The target is a four helix bundle protein from the Bacteroidota/Chlorobiota group.

Target sequence: MEKNNLCERLLKFAVDVILYLRTIKNSIETIDMKRQLVKSSTSSGANYEESQGSPTKPDAKTKIGISLKEMRESNYFLRIFNKLELGDINKNESLVKESVELKLILASIINKL

Starting design, a 68-residue minibinder: MSKDLKKLRRILDIVIDAAQNGGAPPPPPPDPDDDLDADDLSFLYDDPDAIPQMIRFYRAYEKRMKAQ

The site lies mostly along the target's helices, where Leu11, Val15, Ile18, Leu21 and Val38 offer a hydrophobic surface that extends over the small Gly45 and Ala46. Charged target residues, including Arg22, Arg35, Lys39, Glu49 and Glu50, provide partners for salt bridges.

All structures here are computer models, and every effect on binding is predicted from them, not measured. Each mutant is made from and compared with the working design, the best one so far. Swaps always refer to binder residues.

## Mutant 1: Phe57→Gln and Arg64→Gly

In the binder's third helix, Phe57 rests against target Leu11, Ala14, Thr42, Gly45 and Ala46, while Arg64 forms a salt bridge with target Glu49. Swapping both is predicted to be very damaging, and the starting design is kept. The mutant cannot be placed reliably on the target. It probably suffers from losing hydrophobic cover, a charge pair or, through glycine, helix stability, but these effects cannot be separated.

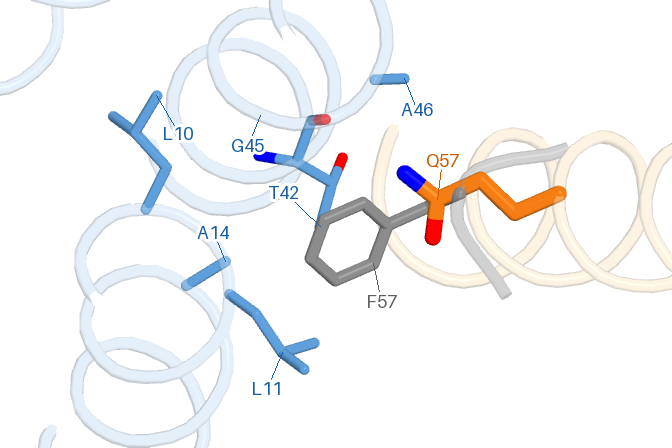
Phe57→Gln is laid onto the earlier pose, with the old side chain gray, the new one orange, and target residues, including Leu11, Thr42 and Ala46, blue. The close-ups each come from a single predicted structure, whose polar contacts are dashed; the text goes by what most predictions agree on, which may be fewer bonds.

## Mutant 2: Phe43→Val

Phe43, in the binder's second helix, sits among target Leu21, Lys34 and Val38, and its backbone hydrogen-bonds to target Arg35. With valine, the mutant scores far below the working design and is dropped. No dependable binding mode emerges. Valine is hydrophobic, but probably too short to fill the space the ring occupies.

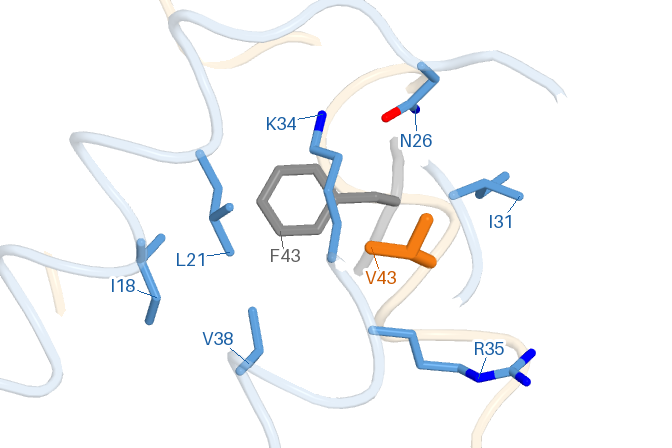
Phe43→Val is shown with target Leu21, Lys34, Arg35 and Val38.

## Mutant 3: Phe43→Ser

The same ring, lodged against target Leu21, Lys34 and Val38, now gives way to serine. This swap is predicted to diminish binding sharply, so Phe43 stays. The binder's position becomes uncertain, plausibly because a small polar group replaces almost none of the ring's nonpolar surface.

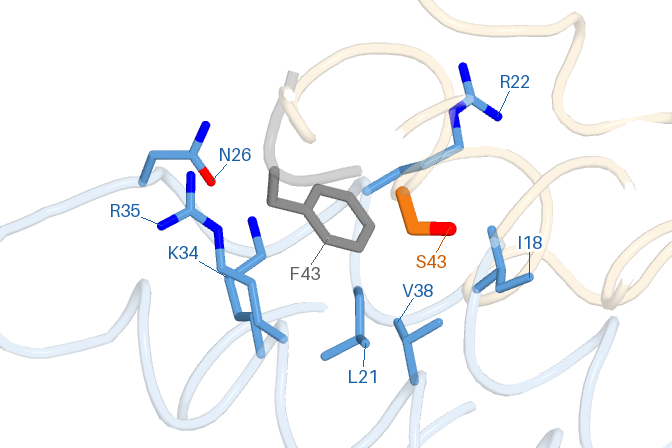
Phe43→Ser is overlaid on the earlier pose beside target Leu21, Lys34 and Val38.

## Mutant 4: Tyr61→Ala

Tyr61, in the binder's third helix, touches target Cys7, Leu11, Gly45 and Glu49, and hydrogen-bonds to the backbone of Cys7 and Gly45. When it is cut back to alanine, the modelled interface improves, and this becomes the working design.

Ala61 only grazes target Glu49. Elsewhere, binder Leu5 now meets target Leu11, and binder Gln53 settles against target Thr42, moving its hydrogen bond to that residue's backbone. The bulky tyrosine may have kept the helices from seating well, so a residue with many contacts can still be worth replacing.

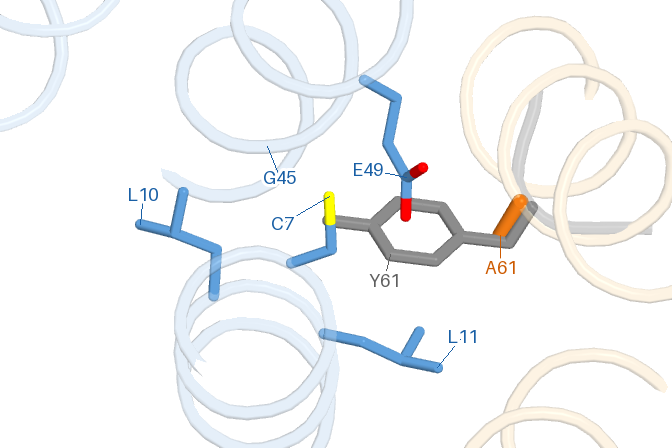
Tyr61→Ala is shown with target Cys7, Leu11, Gly45 and Glu49.

## Mutant 5: Leu8→His and Phe43→Asp

Leu8, in the binder's first helix, just brushes target Leu11, Val15 and Ile18, whereas Phe43 nestles among target Leu21, Ile31, Lys34 and Val38. The double mutant is predicted to bind much more weakly and is set aside. Its contacts cannot be assigned with confidence. A carboxylate in the ring's hydrophobic seat is a likely cause, although the histidine may contribute.

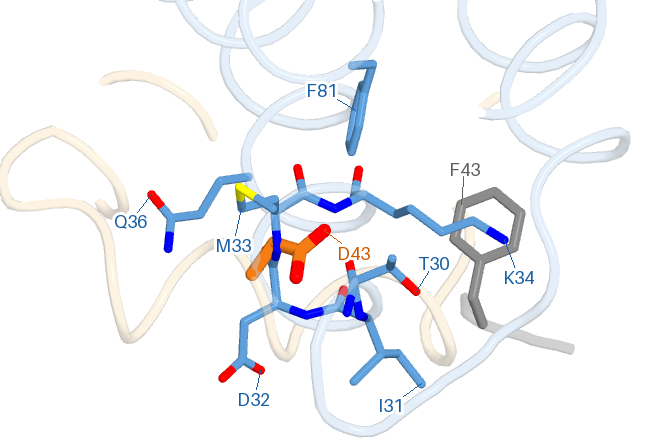
Phe43→Asp is laid onto the earlier pose, with target Thr30, Ile31 and Lys34 among the residues drawn.

## Mutant 6: Asp49→Glu and Phe57→Leu

On the binder's third helix, Asp49 pairs with target Lys39, and Phe57 covers target Leu11, Ala14, Thr42, Gly45, Ala46 and Glu49. Together the swaps are predicted to boost binding, and both enter the working design.

Binder Glu49 keeps the salt bridge, and Leu57 still covers target Leu11, Thr42, Gly45 and Ala46. Binder Ala50 and Met54 gain contact with target Val38 and Ile18, respectively, while binder Asp47 loses its bridge to target Lys39 and binder Gln53 leaves target Thr42. A smaller hydrophobic residue may let the helix settle differently, and glutamate favors helices more than aspartate does, but neither swap is tested alone.

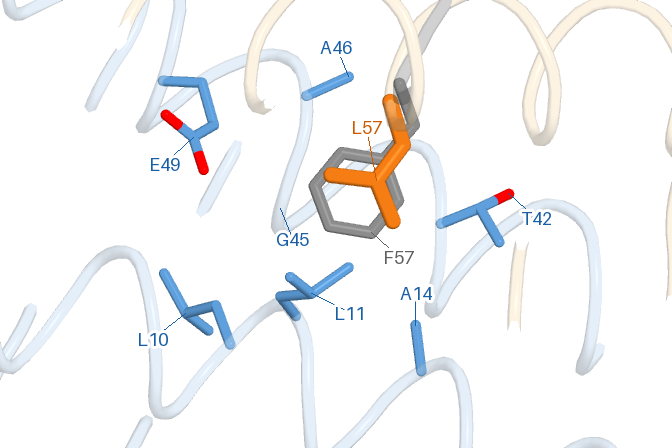
Phe57→Leu is shown with target Leu11, Thr42, Gly45 and Ala46.

## Mutant 7: Asp4→Thr

Asp4, in the binder's first helix, lies against target Leu11 and Lys12, near the like charge of target Glu8. Threonine is predicted to be tolerated without benefit and is not adopted. It keeps both contacts, and both it and binder Leu8 now engage target Val15. The repulsion it removes is presumably minor.

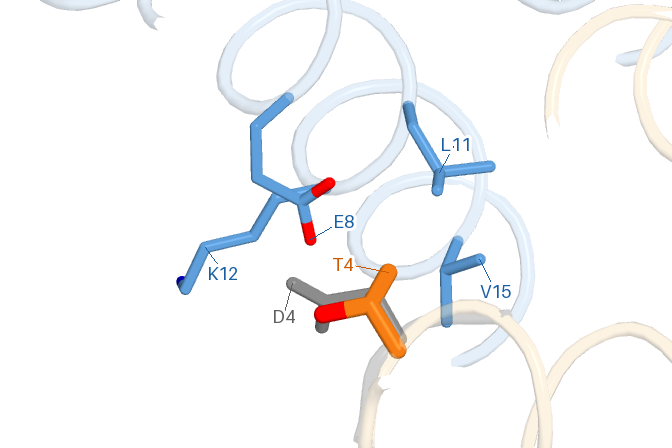
Asp4→Thr appears beside target Glu8, Leu11, Lys12 and Val15.

## Mutant 8: Lys7→Arg

One turn along, binder Lys7 leans on target Val15. The arginine mutant scores about level with the working design, which stays unchanged. Arg7 also reaches target Leu19, but an extra touch from a flexible, charged side chain seems to be worth little.

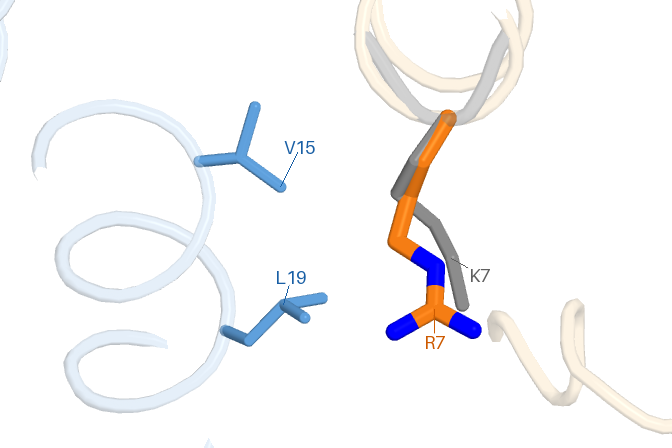
Lys7→Arg is shown with target Val15 and Leu19.

## Mutant 9: Asp4→Leu and Leu5→Asp

These first-helix neighbors both touch target Leu11, and Asp4 also contacts target Lys12. When they trade side chains, the modelled interface deteriorates severely, and the mutant is discarded. No convincing placement is found. Putting a charge where Leu5 meets a hydrophobic target residue could explain this, though the other swap may share the blame.

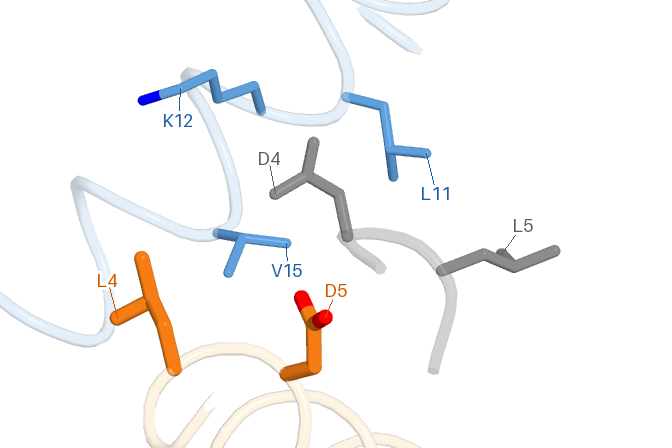
Asp4→Leu and Leu5→Asp are overlaid on the earlier pose near target Leu11, Lys12 and Val15.

## Mutant 10: Asp4→Asn and Leu44→Glu

Binder Asp4 contacts target Leu11 and Lys12, and Leu44, in the binder's second helix, presses on target Val38. This pair scores far below the working design and is not kept. The model leaves the bound arrangement unresolved. Asparagine is a mild change, so a new charge beside the target's valine is the likelier, though unproven, cause.

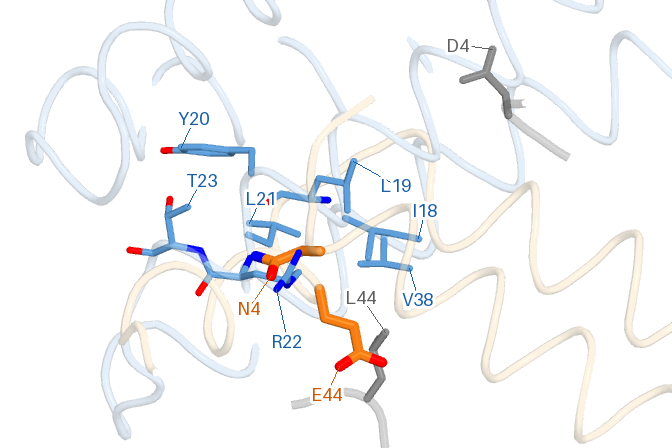
Asp4→Asn and Leu44→Glu are laid onto the earlier pose, with target Ile18, Leu21, Arg22 and Val38.

## Mutant 11: Ala50→Leu

Ala50, in the binder's third helix, touches target Val38. With leucine, predicted binding is about the same, so alanine remains. Leu50 spans target Arg35, Val38 and Lys39, and binder Asp47 regains its bridge to that lysine. However, binder Met54 loses target Ile18 and Val38, and binder Phe43 exchanges target Ile31 for Arg22. The gains and losses may cancel.

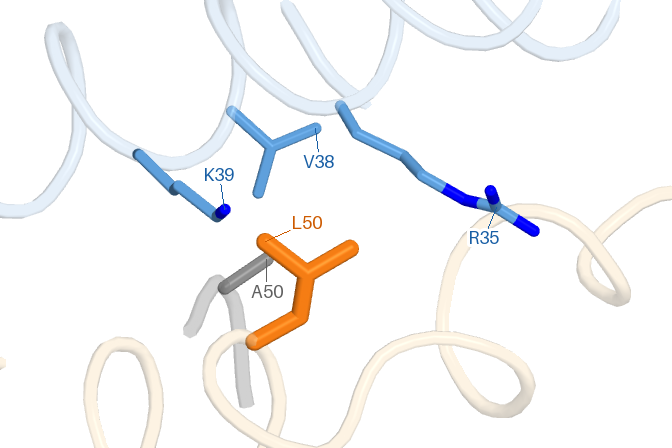
Ala50→Leu is shown with target Arg35, Val38 and Lys39.

## Mutant 12: Met54→Trp

From the binder's third helix, Met54 reaches target Ile18 and Val38. Tryptophan is predicted to be highly damaging and is rejected. It retains both contacts and adds target Thr42, while binder Ala50 loses target Val38 and binder Leu8 gains target Val15. These modest shifts do not explain so large a drop, though the rigid ring may fit less comfortably than flexible methionine.

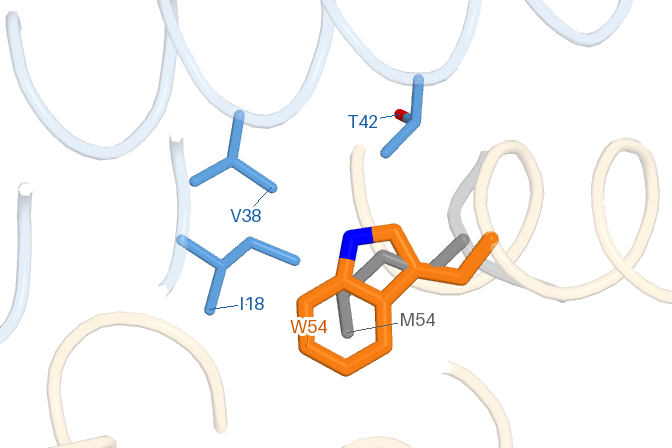
Met54→Trp appears with target Ile18, Val38 and Thr42.

## Mutant 13: Ala50→Phe

Binder Ala50, next to target Val38, now receives an aromatic ring. The mutant is predicted to bind more weakly, and the working design stands. Phe50 touches target Ile18 and Val38, while binder Met54 loses its hold on that valine. Since leucine is tolerated despite also displacing Met54 contacts, the ring's greater bulk or rigidity may be the problem.

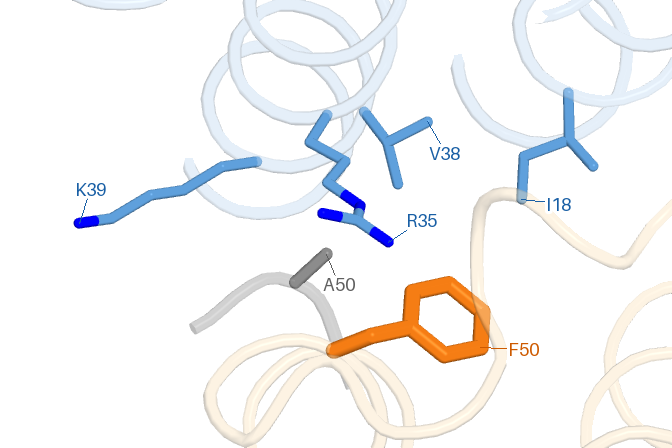
Ala50→Phe is shown with target Ile18, Arg35, Val38 and Lys39.

## Mutant 14: Phe43→Tyr and Ala50→Leu

Binder Phe43 contacts target Leu21, Ile31, Lys34 and Val38, sharing the last with binder Ala50. The two swaps are predicted to be neutral together, and neither is carried forward. Tyr43 keeps most of the ring's contacts, trades target Ile31 for Arg22, and hydrogen-bonds to the backbone of target Ile18. Leu50 again spans target Arg35, Val38 and Lys39. Keeping the ring probably explains why tyrosine fares better than valine or serine.

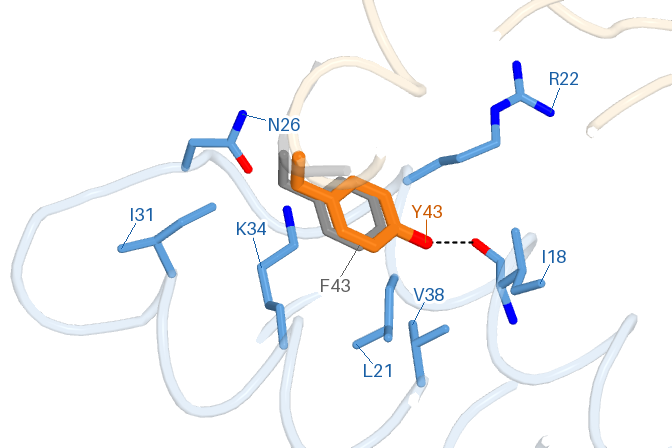
Phe43→Tyr is shown among target Ile18, Leu21, Arg22, Lys34 and Val38.

## Mutant 15: Asp47→Glu

Asp47, in the loop before the binder's third helix, lies against target Arg35. Lengthening it leaves the modelled interface about as good as before, so aspartate stays. Glu47 touches the same arginine, and its extra reach apparently finds nothing new.

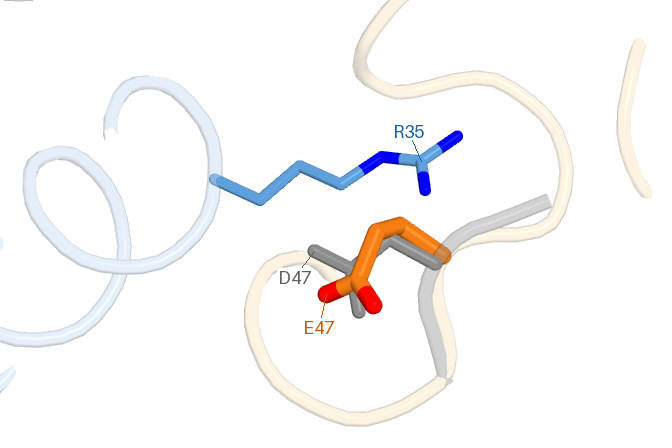
Asp47→Glu is drawn beside target Arg35.

## Mutant 16: Leu5→Phe

Leu5, in the binder's first helix, rests on target Leu11. Phenylalanine is predicted to diminish binding greatly and is not retained. The mutant has no well-defined position on the target. Hydrophobic character alone seems insufficient here, and leucine's size and shape may matter to the interface or to the binder's own fold.

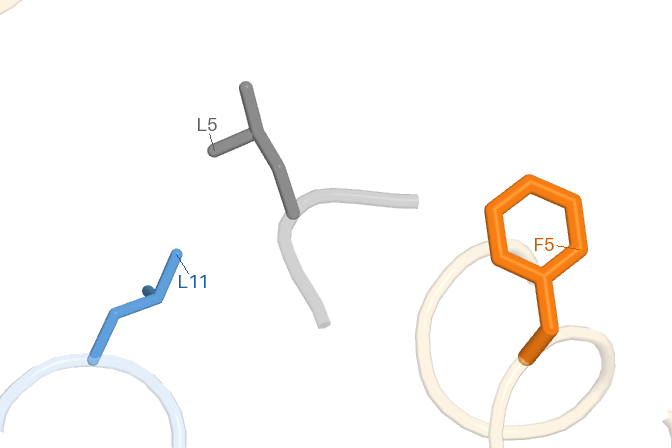
Leu5→Phe is overlaid on the earlier pose next to target Leu11.

## Mutant 17: Gln53→Arg

In the working design, Gln53 of the third helix touches target Ser43. The arginine mutant scores far lower, so glutamine is kept. There is no trustworthy complex to inspect, but a longer, positive side chain might crowd this spot or be repelled by target Lys39.

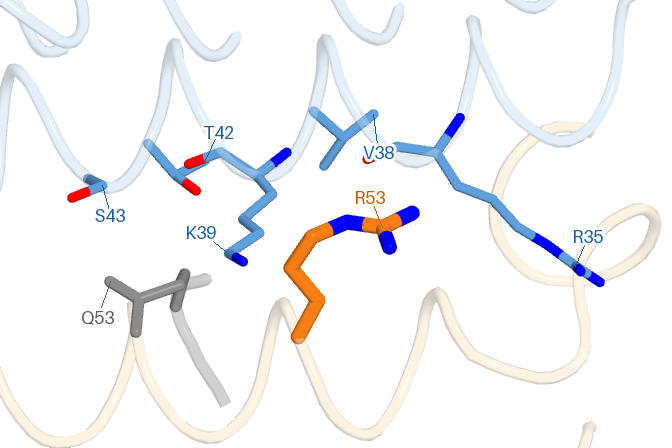
Gln53→Arg is laid onto the earlier pose near target Lys39, Thr42 and Ser43.

## Mutant 18: Lys7→Arg and Phe43→Tyr

Binder Lys7 touches target Val15, and binder Phe43 sits among target Leu21, Ile31, Lys34 and Val38. The combination is predicted to bind about as tightly as the working design, which is retained. Arg7 again adds target Leu19, while Tyr43 preserves the ring's contacts and bonds to the backbone of target Ile18. That hydrogen bond may only repay the cost of removing the hydroxyl from water.

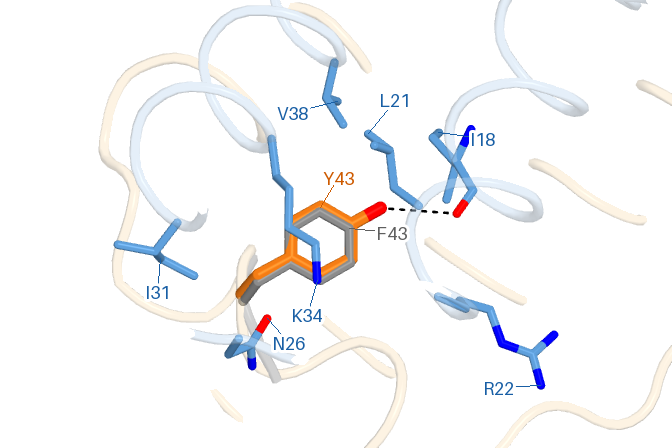
Phe43→Tyr appears with target Ile18, Leu21, Ile31, Lys34 and Val38.

## What this target wants

The best design overall is mutant 6, which carries Tyr61→Ala, Asp49→Glu and Phe57→Leu. Its interface is modelled with confidence, and it is predicted to bind more tightly than the starting design.

Final sequence: MSKDLKKLRRILDIVIDAAQNGGAPPPPPPDPDDDLDADDLSFLYDDPEAIPQMIRLYRAAEKRMKAQ

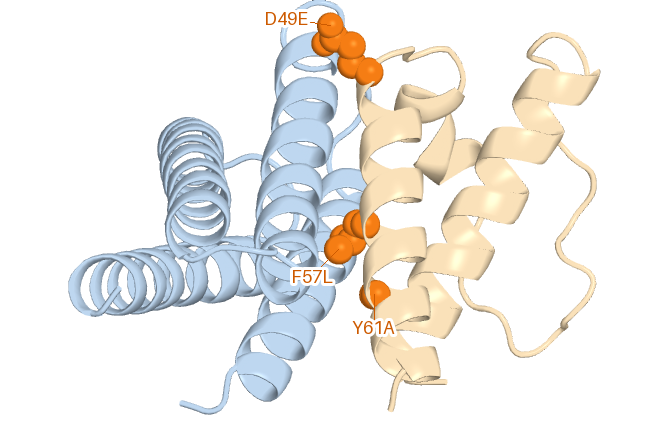
The final complex is shown with the target pale blue, the binder pale orange, and the side chains changed by Asp49→Glu, Phe57→Leu and Tyr61→Ala as orange spheres.

The predictions favor an aromatic anchor at binder position 43, phenylalanine or tyrosine, against target Leu21, Lys34 and Val38. Over target Leu11, Ile18 and Val38, they favor medium-sized hydrophobic side chains: leucine at binder position 5, methionine at 54 and, on the evidence of paired swaps only, leucine at 44 and 57. Binder position 61 does better with alanine than tyrosine, 50 accepts alanine or leucine, and 53 prefers glutamine to arginine.

Around this core, the final model pairs binder Asp40, Asp46 and Glu49 with target Arg22, Arg35 and Lys39, respectively. Binder Arg56 pairs with target Glu50, and binder Arg64 with target Glu8 and Glu49, although no mutant isolates the value of these bridges. Modest swaps at binder positions 4, 7 and 47 make little predicted difference.

The predictions argue against small side chains at binder position 43, large rings at 5, 50 and 54, and probably charged or polar replacements for the leucines at 5, 44 and 57. On this surface, they favor side chains that fit the available space over those that simply touch more of the target.